# An antibody Fv against PqqD, mutation by mutation

The target is the pyrroloquinoline quinone biosynthesis protein PqqD from Paracoccus sanguinis: MVPYLPRGVRLAADPVRDLRVLQAPERALQLDPVGEAILTSLDGRTLDEIVAELAARYDAPEAVILSDVAGFLDDLIARRMVFVRSA

The starting binder is an antibody Fv: VH: QVQLVQSGAEVKETGESLNISCKVSGNSLTSGYISWVRQMPGNGLEWMGRIFPAFSIINYRPSFQGHVTISADKSTSTAYLQWRSLKASDTAMYYCARSRRLLGLSYLGGGYLDIWGQGTMVTVSS VL: EIVMTQSPLTLPVTPGAPASISCRSSQSLLGLTGLNYLDWYLQKPGQSPQLLIYLGSNRYSGVPDRFSGSGSGTDFTLKISRVEAEDVGVYYCMQTYRGFDFGQGTRLEIK

Here is the predicted structure of the unmutated complex.
């Protein structure tokens, strides 16, 4: 599966609060640095490829990365801020 | 090499306050969630709540919200479970357990408990 | 709050025999990414719980390969291919999909 940001959903800054957000048409979600890293990895890669790359980047076990990425993306898919397609 | 070392057993009376601790060694307290799990005598495990100190995030099981306070002190790498007024029904073994997380709070689910403290037995007599 | 129901509650097993423990949830634990938010833990006598299986079927580091998790949605199974004396204890499933709820536990005993 390949997760992606649908049209109208993008990474943005909130300069008033000095925050990074995932901006949708009628809402914004505050991000921490790891959340932003996951979302910038939605560039056509599969979930498995994202997990492998981030595990290397953070020098962390793939089990930890898989748990973080799956939980985060499942939440965003449920909110319709991330979509999935077949590879 | 990460270890969770809990404070020692407590024998208390109904109405007393109590603060038990869970010290994380071998890693930073900020590397994930610390959960508290209750096990009443002869019974199973019950998740009480968790804290993610890096982001000042605390989640409670609704039945425990207002009855206990979960907190942490990043400078001492210690998480706490506190009661203002103990009841006899608070007699139980209390475990802290770690869920390593890199992601801050953008979601509520997930997180297996891979490292557990040794437990703190709390006995409350009336 | 998802009700987690384990069966059996007590499981006597002859050493070397297989064992199977069922866990059922009141709601699906299957995430939209295809992962099941279900863990398995073992509490040996006098010890803290220890993680065996995470996200449905993933064996945690150091857990013997005689342990396996399977199932999806609302029905999950922990299997031990050949029970050893050191496997005695209480086995718990735990859902992590919406909050955190343990099953009531299955006591595995050597007979």
């Amino acid at each position: 599966m390949v997760p992606y940001l649908p049209r109208g959903v993008r990474l943005a800054a909130d300069p008033v609060r000095d925050l990074r957000v995932l901006q949708a048409p009628e809402r914004a979600l505050q991000l921490d640095p790891v959340g932003e890293a996951i979302l910038t990895s939605l560039d056509g890669r599969t979930l498995d490829e994202i997990v492998a790359e981030l595990a290397a980047r953070y020098d962390a076990p793939e089990a930890v990365i898989l748990s973080d990425v799956a939980g985060f993306l499942d939440d965003l898919i449920a909110r319709r801020m991330v979509f999935v397609r077949s590879a | 090499q990460v270890q969770l070392v809990q404070s020692g057993a407590e024998v208390k009376e109904t109405g007393e306050s109590l603060n038990i601790s869970c010290k994380v060694s071998g890693n930073s307290l900020t590397s994930g969630y610390i959960s508290w799990v209750r096990q009443m005598p002869g019974n199973g495990l019950e998740w009480m709540g968790r804290i993610f100190p890096a982001f000042s995030i605390i989640n409670y099981r609704p039945s425990f919200q207002g009855h206990v306070t979960i907190s942490a002190d990043k400078s001492t790498s210690t998480a706490y479970l506190q009661w203002r007024s103990l009841k006899a029904s608070d007699t139980a073994m209390y475990y802290c357990a770690r869920s390593r997380r890199l992601l801050g709070l953008s979601y509520l689910g997930g997180g297996y408990l891979d490292i557990w403290g040794q437990g703190t037995m709390v006995t409350v007599s009336s | 709050e998802i009700v987690m129901t384990q069966s059996p509650l007590t499981l006597p097993v002859t050493p070397g025999a297989p064992a199977s423990i069922s866990c059922r949830s009141s709601q699906s634990l299957l995430g939209l990414t295809g992962l099941n938010y279900l863990d398995w833990y073992l509490q040996k006598p006098g010890q803290s719980p220890q993680l065996l299986i995470y996200l449905g079927s993933n064996r945690y580091s150091g857990v013997p390969d005689r342990f396996s998790g399977s199932g999806s949605g609302t029905d999950f199974t922990l299997k031990i291919s050949r029970v050893e004396a050191e496997d005695v204890g209480v086995y718990y499933c735990m859902q992590t999909y919406r909050g955190f709820d343990f099953g009531q536990g299955t006591r595995l005993e050597i007979k």

The site centres on a target helix running from Ala63 to Arg79, with Asp32, Val34 and Tyr58 nearby. Heavy CDR-H3 reaches Asp68 and the hydrophobic side chains around it, while light CDR-L1 gathers around Asp74.

Every structure and outcome here is computed rather than measured. Numbering is sequential along each chain; binder residues are marked heavy or light, and all others are the target's. Each variant is compared with the parent, the best design so far.

## Heavy Ser106Lys

Heavy Ser106, in CDR-H3, only grazes Asp75. Once lysine is introduced, the predicted interaction persists essentially unaltered, and the parent stays. Heavy Leu103 gains contact with Ile38, but the lysine finds no steady partner, so its charge apparently goes unused.

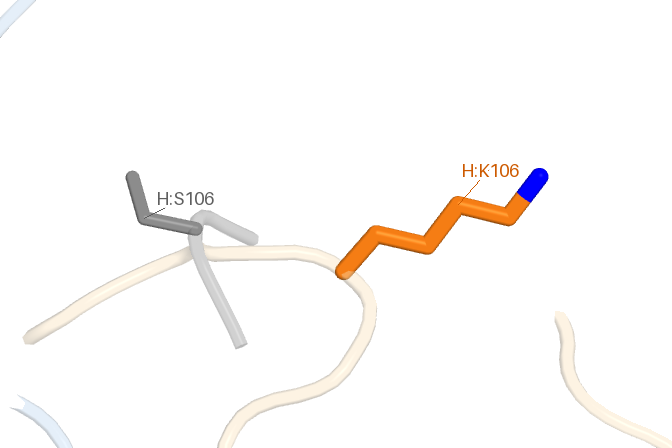
Heavy Ser106Lys, with the old side chain gray and the new one orange; target residues, blue in the close-ups, are too distant to appear here. These views use one predicted model apiece and draw its polar contacts as dashes; the text follows the consensus of the predictions, so the two can differ.

## Heavy Leu103Met

Heavy Leu103 lies against Val34, Asp68 and Phe72, and its backbone hydrogen-bonds to Asp68. Methionine is expected to leave affinity intact and is not adopted. It keeps these contacts and adds Ile38, while heavy Leu108 meets Asp74. One flexible hydrophobic side chain seems to serve as well as the other.

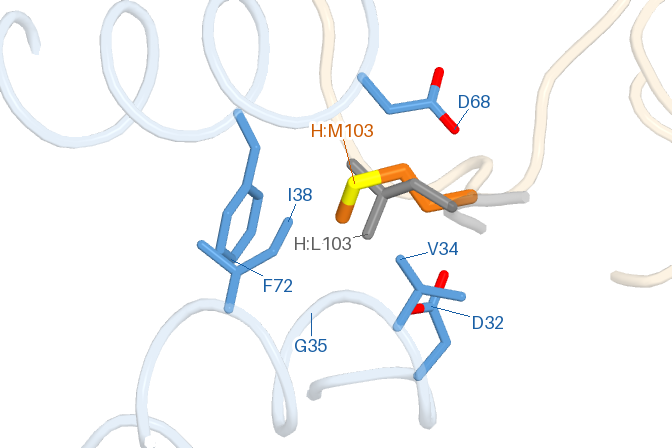
Heavy Leu103Met among target Val34, Ile38, Asp68 and Phe72.

## Light Leu35Val

Light Leu35, in CDR-L1, rests on Leu66. If it is shortened to valine, binding is likely to be better, and this variant becomes the parent. The valine sits on Ala70, light Thr33 gains Leu73, and light Leu55 gains Ser67. A smaller side chain may let the light chain settle more snugly against the helix.

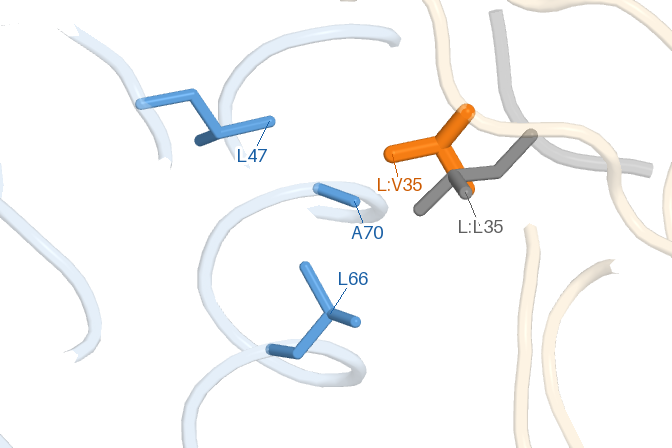
Light Leu35Val beside target Leu47, Leu66 and Ala70.

## Heavy Arg101Trp + heavy Tyr112Phe + light Thr33His

Heavy Arg101 forms a salt bridge with Asp68 and a hydrogen bond to Ser67. Heavy Tyr112 touches Ala63 and Ser67 and bonds to the Val64 backbone. Light Thr33 lies against Leu73 and Asp74, hydrogen-bonding to the latter.

Once all three are replaced, the predicted interaction weakens drastically, and the variant is discarded. No reliable pose emerges. Losing a charge pair and two hydroxyl groups is a plausible cause, but no mutation can be singled out.

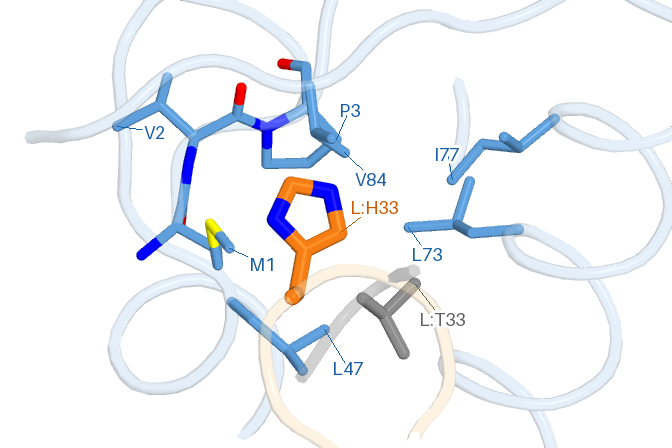
Light Thr33His, laid onto the parent's pose, near target Met1, Leu73 and Ile77.

## Heavy Leu105Phe

Heavy Leu105, in CDR-H3, contacts Leu31 and Phe72. Phenylalanine is expected to leave affinity much as it is, so the parent stands. The ring keeps Phe72 and trades Leu31 for Leu29, while heavy Tyr112 loses its bond to Val64. This patch appears to accept an aromatic ring as an even exchange.

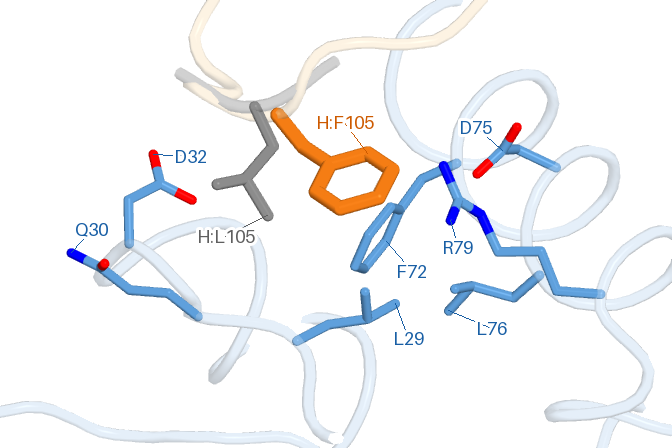
Heavy Leu105Phe near target Leu29, Phe72, Asp75 and Leu76.

## Heavy Leu108Asn

Heavy Leu108, also in CDR-H3, just brushes Asp75. With asparagine there, binding is likely to be comparable, and the parent is kept. The contact remains marginal, which probably explains the indifference to polarity. Elsewhere, heavy Tyr107 gains Phe72 and heavy Arg101 loses its bond to Ser67.

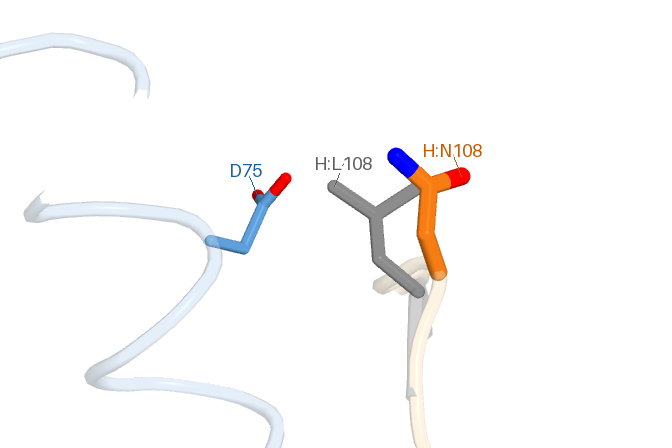
Heavy Leu108Asn beside target Asp75.

## Heavy Arg101Tyr + heavy Leu103Met + light Tyr37Phe

Heavy Arg101 and heavy Leu103 both engage Asp68. Light Tyr37, in CDR-L1, lies against Asp74 and hydrogen-bonds to it and to the Ala70 backbone.

Once these mutations are introduced, the modelled interaction weakens severely, and they are dropped. No pose can be trusted. Since the methionine is tolerated alone, suspicion falls on the lost arginine charge, the lost tyrosine hydroxyl, or both.

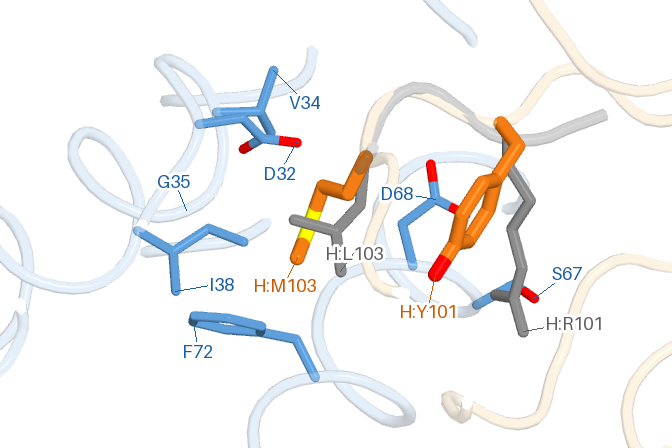
Heavy Leu103Met and heavy Arg101Tyr with target Val34, Ser67, Asp68 and Phe72.

## Heavy Leu108Ile + light Leu32Phe + light Tyr37Phe

Heavy Leu108 skirts Asp75. Light Leu32 touches Ile77 and, through its backbone, hydrogen-bonds to Asp74, as light Tyr37 does through its side chain. This combination is expected to lower affinity and is set aside.

Heavy Ile108 has no steady partner. Light Phe32 keeps Ile77 and light Phe37 rests on Ala70, but neither bonds to Asp74, and light Thr33 loses its backbone bond there. Light Tyr97 supplies a new one, yet the disrupted network may explain the decline. No mutation is isolated.

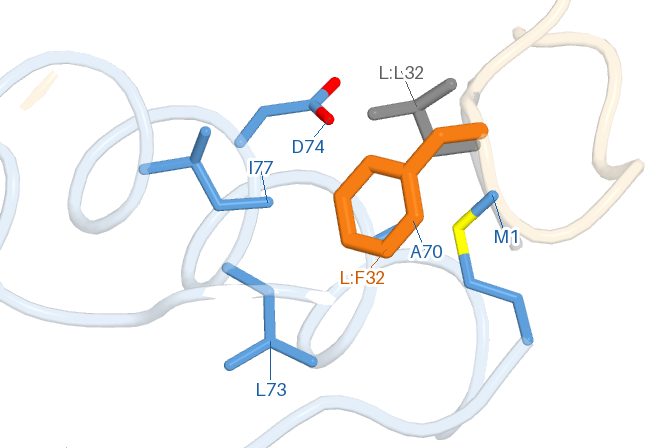
Light Leu32Phe near target Leu73, Asp74 and Ile77, with the parent laid onto the new pose.

## Heavy Leu103Tyr

Heavy Leu103 occupies the space between Val34, Asp68 and Phe72. If tyrosine takes its place, binding is likely to be far poorer, and leucine stays. Of those contacts only Val34 survives, and heavy Leu105 loses Leu31 and Phe72. A niche that accepts leucine or methionine seems unable to house a rigid, polar-tipped ring.

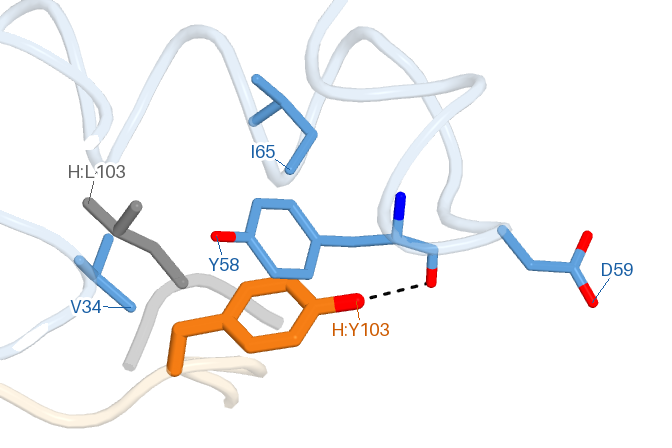
Heavy Leu103Tyr near target Val34, Tyr58 and Ile65, with the parent laid onto the new pose.

## Light Val35Trp

Light Val35 sits on Ala70. Once tryptophan is introduced, the predicted interaction weakens sharply, so valine is retained. The indole reaches Leu47, Leu66 and Ala70, but light Leu55 and heavy Arg101 lose Ser67. Valine, leucine and tryptophan fare progressively worse here, suggesting that bulk hinders the surrounding fit even when it adds contacts.

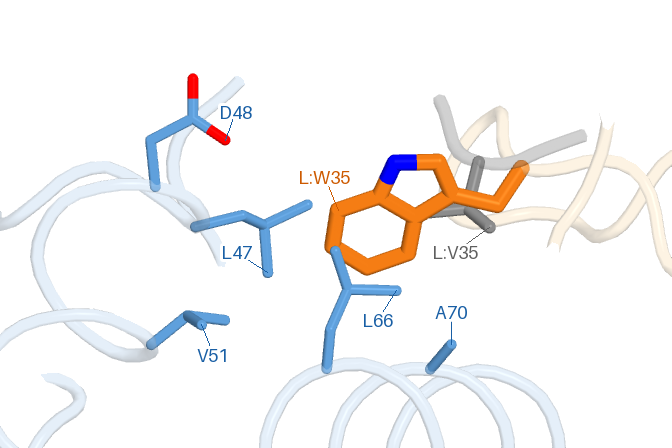
Light Val35Trp beside target Leu47, Leu66 and Ala70.

## Light Tyr37Gly

Light Tyr37 links the Ala70 backbone and Asp74. Glycine is expected to lower affinity and is not kept. The position loses all steady contact, and CDR-H3 gives up contacts with Val64, Ser67 and Phe72. Removing both the ring and its hydrogen-bond donor probably leaves the helix less well supported.

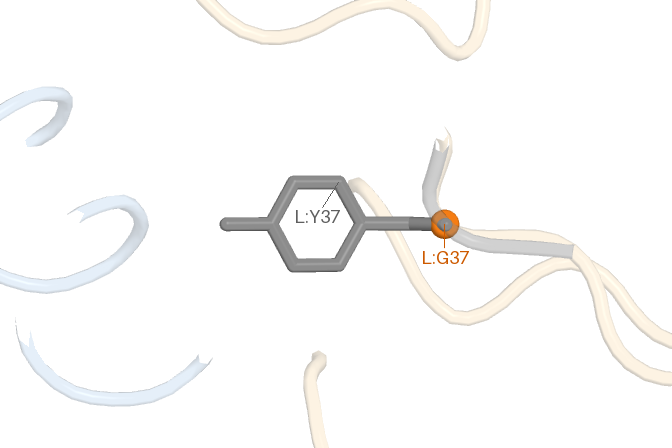
Light Tyr37Gly, with the parent laid onto the new pose and no target residue close enough to draw.

## Heavy Gly111Arg

Heavy Gly111, in CDR-H3, makes a backbone hydrogen bond to Ser67. If it becomes arginine, binding is likely to be poorer, and the parent remains. The arginine forms a salt bridge with Asp75, but the pose shifts. Contacts appear at Gln30, Tyr58 and Ile65, while heavy Arg100 leaves Val64 and heavy Leu102 leaves Val34. The new charge pair apparently cannot repay the disturbed fit.

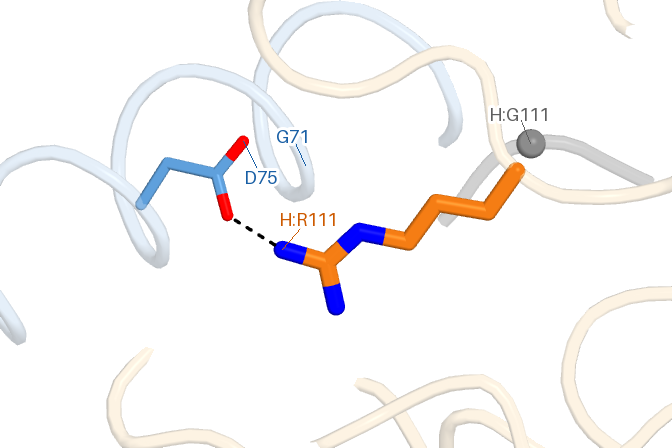
Heavy Gly111Arg near target Gly71 and Asp75, with the parent laid onto the new pose.

## Heavy Arg100Lys

Heavy Arg100, in CDR-H3, leans on Val64. Once lysine is introduced, the modelled interaction weakens, so arginine stays. Lysine keeps both the charge and the Val64 contact, and the contacts do not explain the loss.

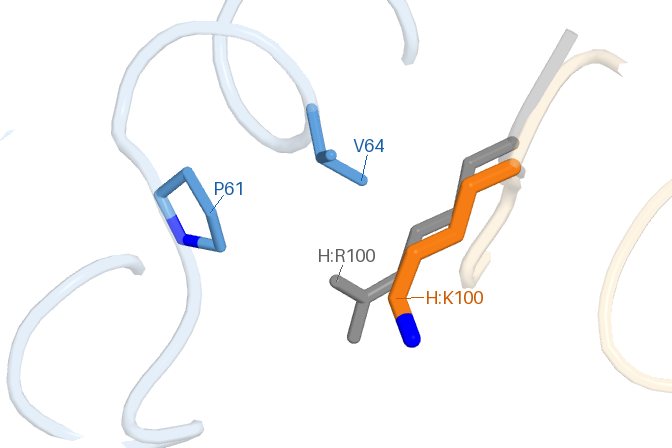
Heavy Arg100Lys beside target Pro61 and Val64.

## Light Leu32Asn

Light Leu32, in CDR-L1, touches Ile77 and bonds to Asp74 through its backbone. Asparagine is expected to raise affinity, and this variant becomes the parent. Both contacts persist, leaving the gain unexplained, although a compact polar side chain may suit the surroundings of Asp74.

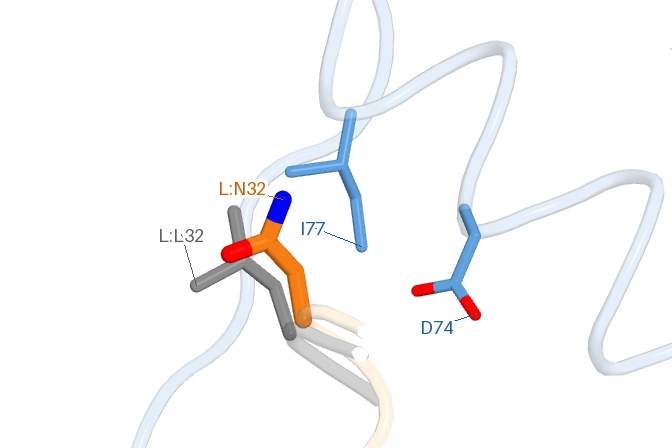
Light Leu32Asn beside target Asp74 and Ile77.

## Heavy Leu29Ile + heavy Leu105Trp + light Tyr37Trp

Heavy Leu29, in CDR-H1, has no steady target contact. Heavy Leu105 touches Leu31 and Phe72, and light Tyr37 bonds to Ala70 and Asp74. If all three mutations are made, binding is likely to be better, and they are carried forward.

Heavy Ile29 remains out of contact. Heavy Trp105 covers Leu29, Phe72 and Leu76 and hydrogen-bonds to Asp75. Light Trp37 spreads over Ser67, Ala70 and Gly71 and bonds to Asp74. Heavy Arg101, heavy Tyr112 and light Thr33 each lose a hydrogen bond.

Indole offers a broad face together with an NH donor, which phenylalanine lacks. That may suit both spots, where nonpolar surface adjoins an aspartate, but the credit cannot be divided among the mutations.

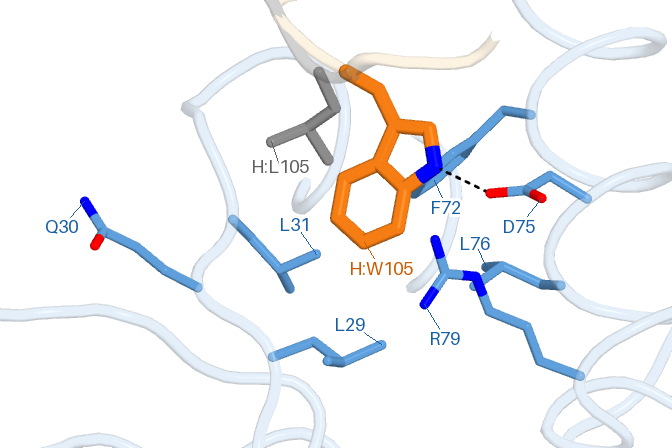
Heavy Leu105Trp among target Leu29, Phe72, Asp75 and Leu76.

## The final design

The best design carries heavy Leu29Ile + heavy Leu105Trp + light Leu32Asn + light Leu35Val + light Tyr37Trp. It is predicted to bind far better than the start, with a confidently modelled interface.

Its sequences are: VH: QVQLVQSGAEVKETGESLNISCKVSGNSITSGYISWVRQMPGNGLEWMGRIFPAFSIINYRPSFQGHVTISADKSTSTAYLQWRSLKASDTAMYYCARSRRLLGWSYLGGGYLDIWGQGTMVTVSS VL: EIVMTQSPLTLPVTPGAPASISCRSSQSLLGNTGVNWLDWYLQKPGQSPQLLIYLGSNRYSGVPDRFSGSGSGTDFTLKISRVEAEDVGVYYCMQTYRGFDFGQGTRLEIK

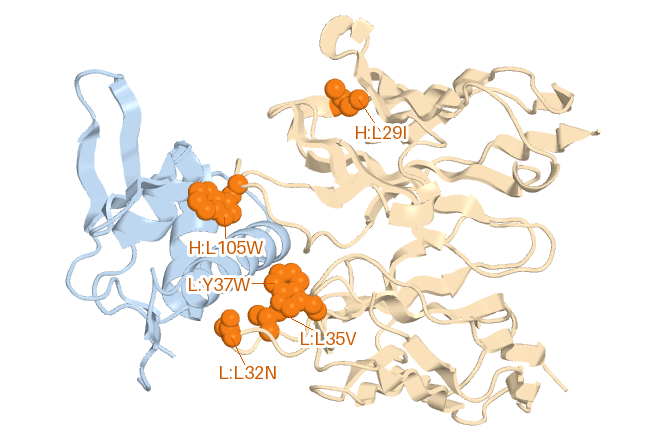
The final complex, with the target pale blue, the binder pale orange and the mutated side chains as orange spheres.

## What this target wants from a binder

The predictions favor hydrogen bonds to the helix's aspartates, surrounded by well-fitted packing. Asp68 pairs with heavy Arg101 and the backbones of heavy Leu102 and Leu103. Both variants replacing that arginine fare badly, though each carries other mutations. Asp74 takes the backbones of light Asn32 and Thr33 and an aromatic donor at light 37.

The preferred side chains are leucine or methionine at heavy 103, arginine at heavy 100, glycine at heavy 111, asparagine at light 32 and a small valine at light 35. Tryptophans at heavy 105 and light 37 are favored within the combination tested. The single changes at peripheral heavy 106 and 108 make little difference.

The predictions argue against tyrosine at heavy 103, bulk at light 35, stripping the side chain from light 37, and gaining a salt bridge at the cost of the established pose.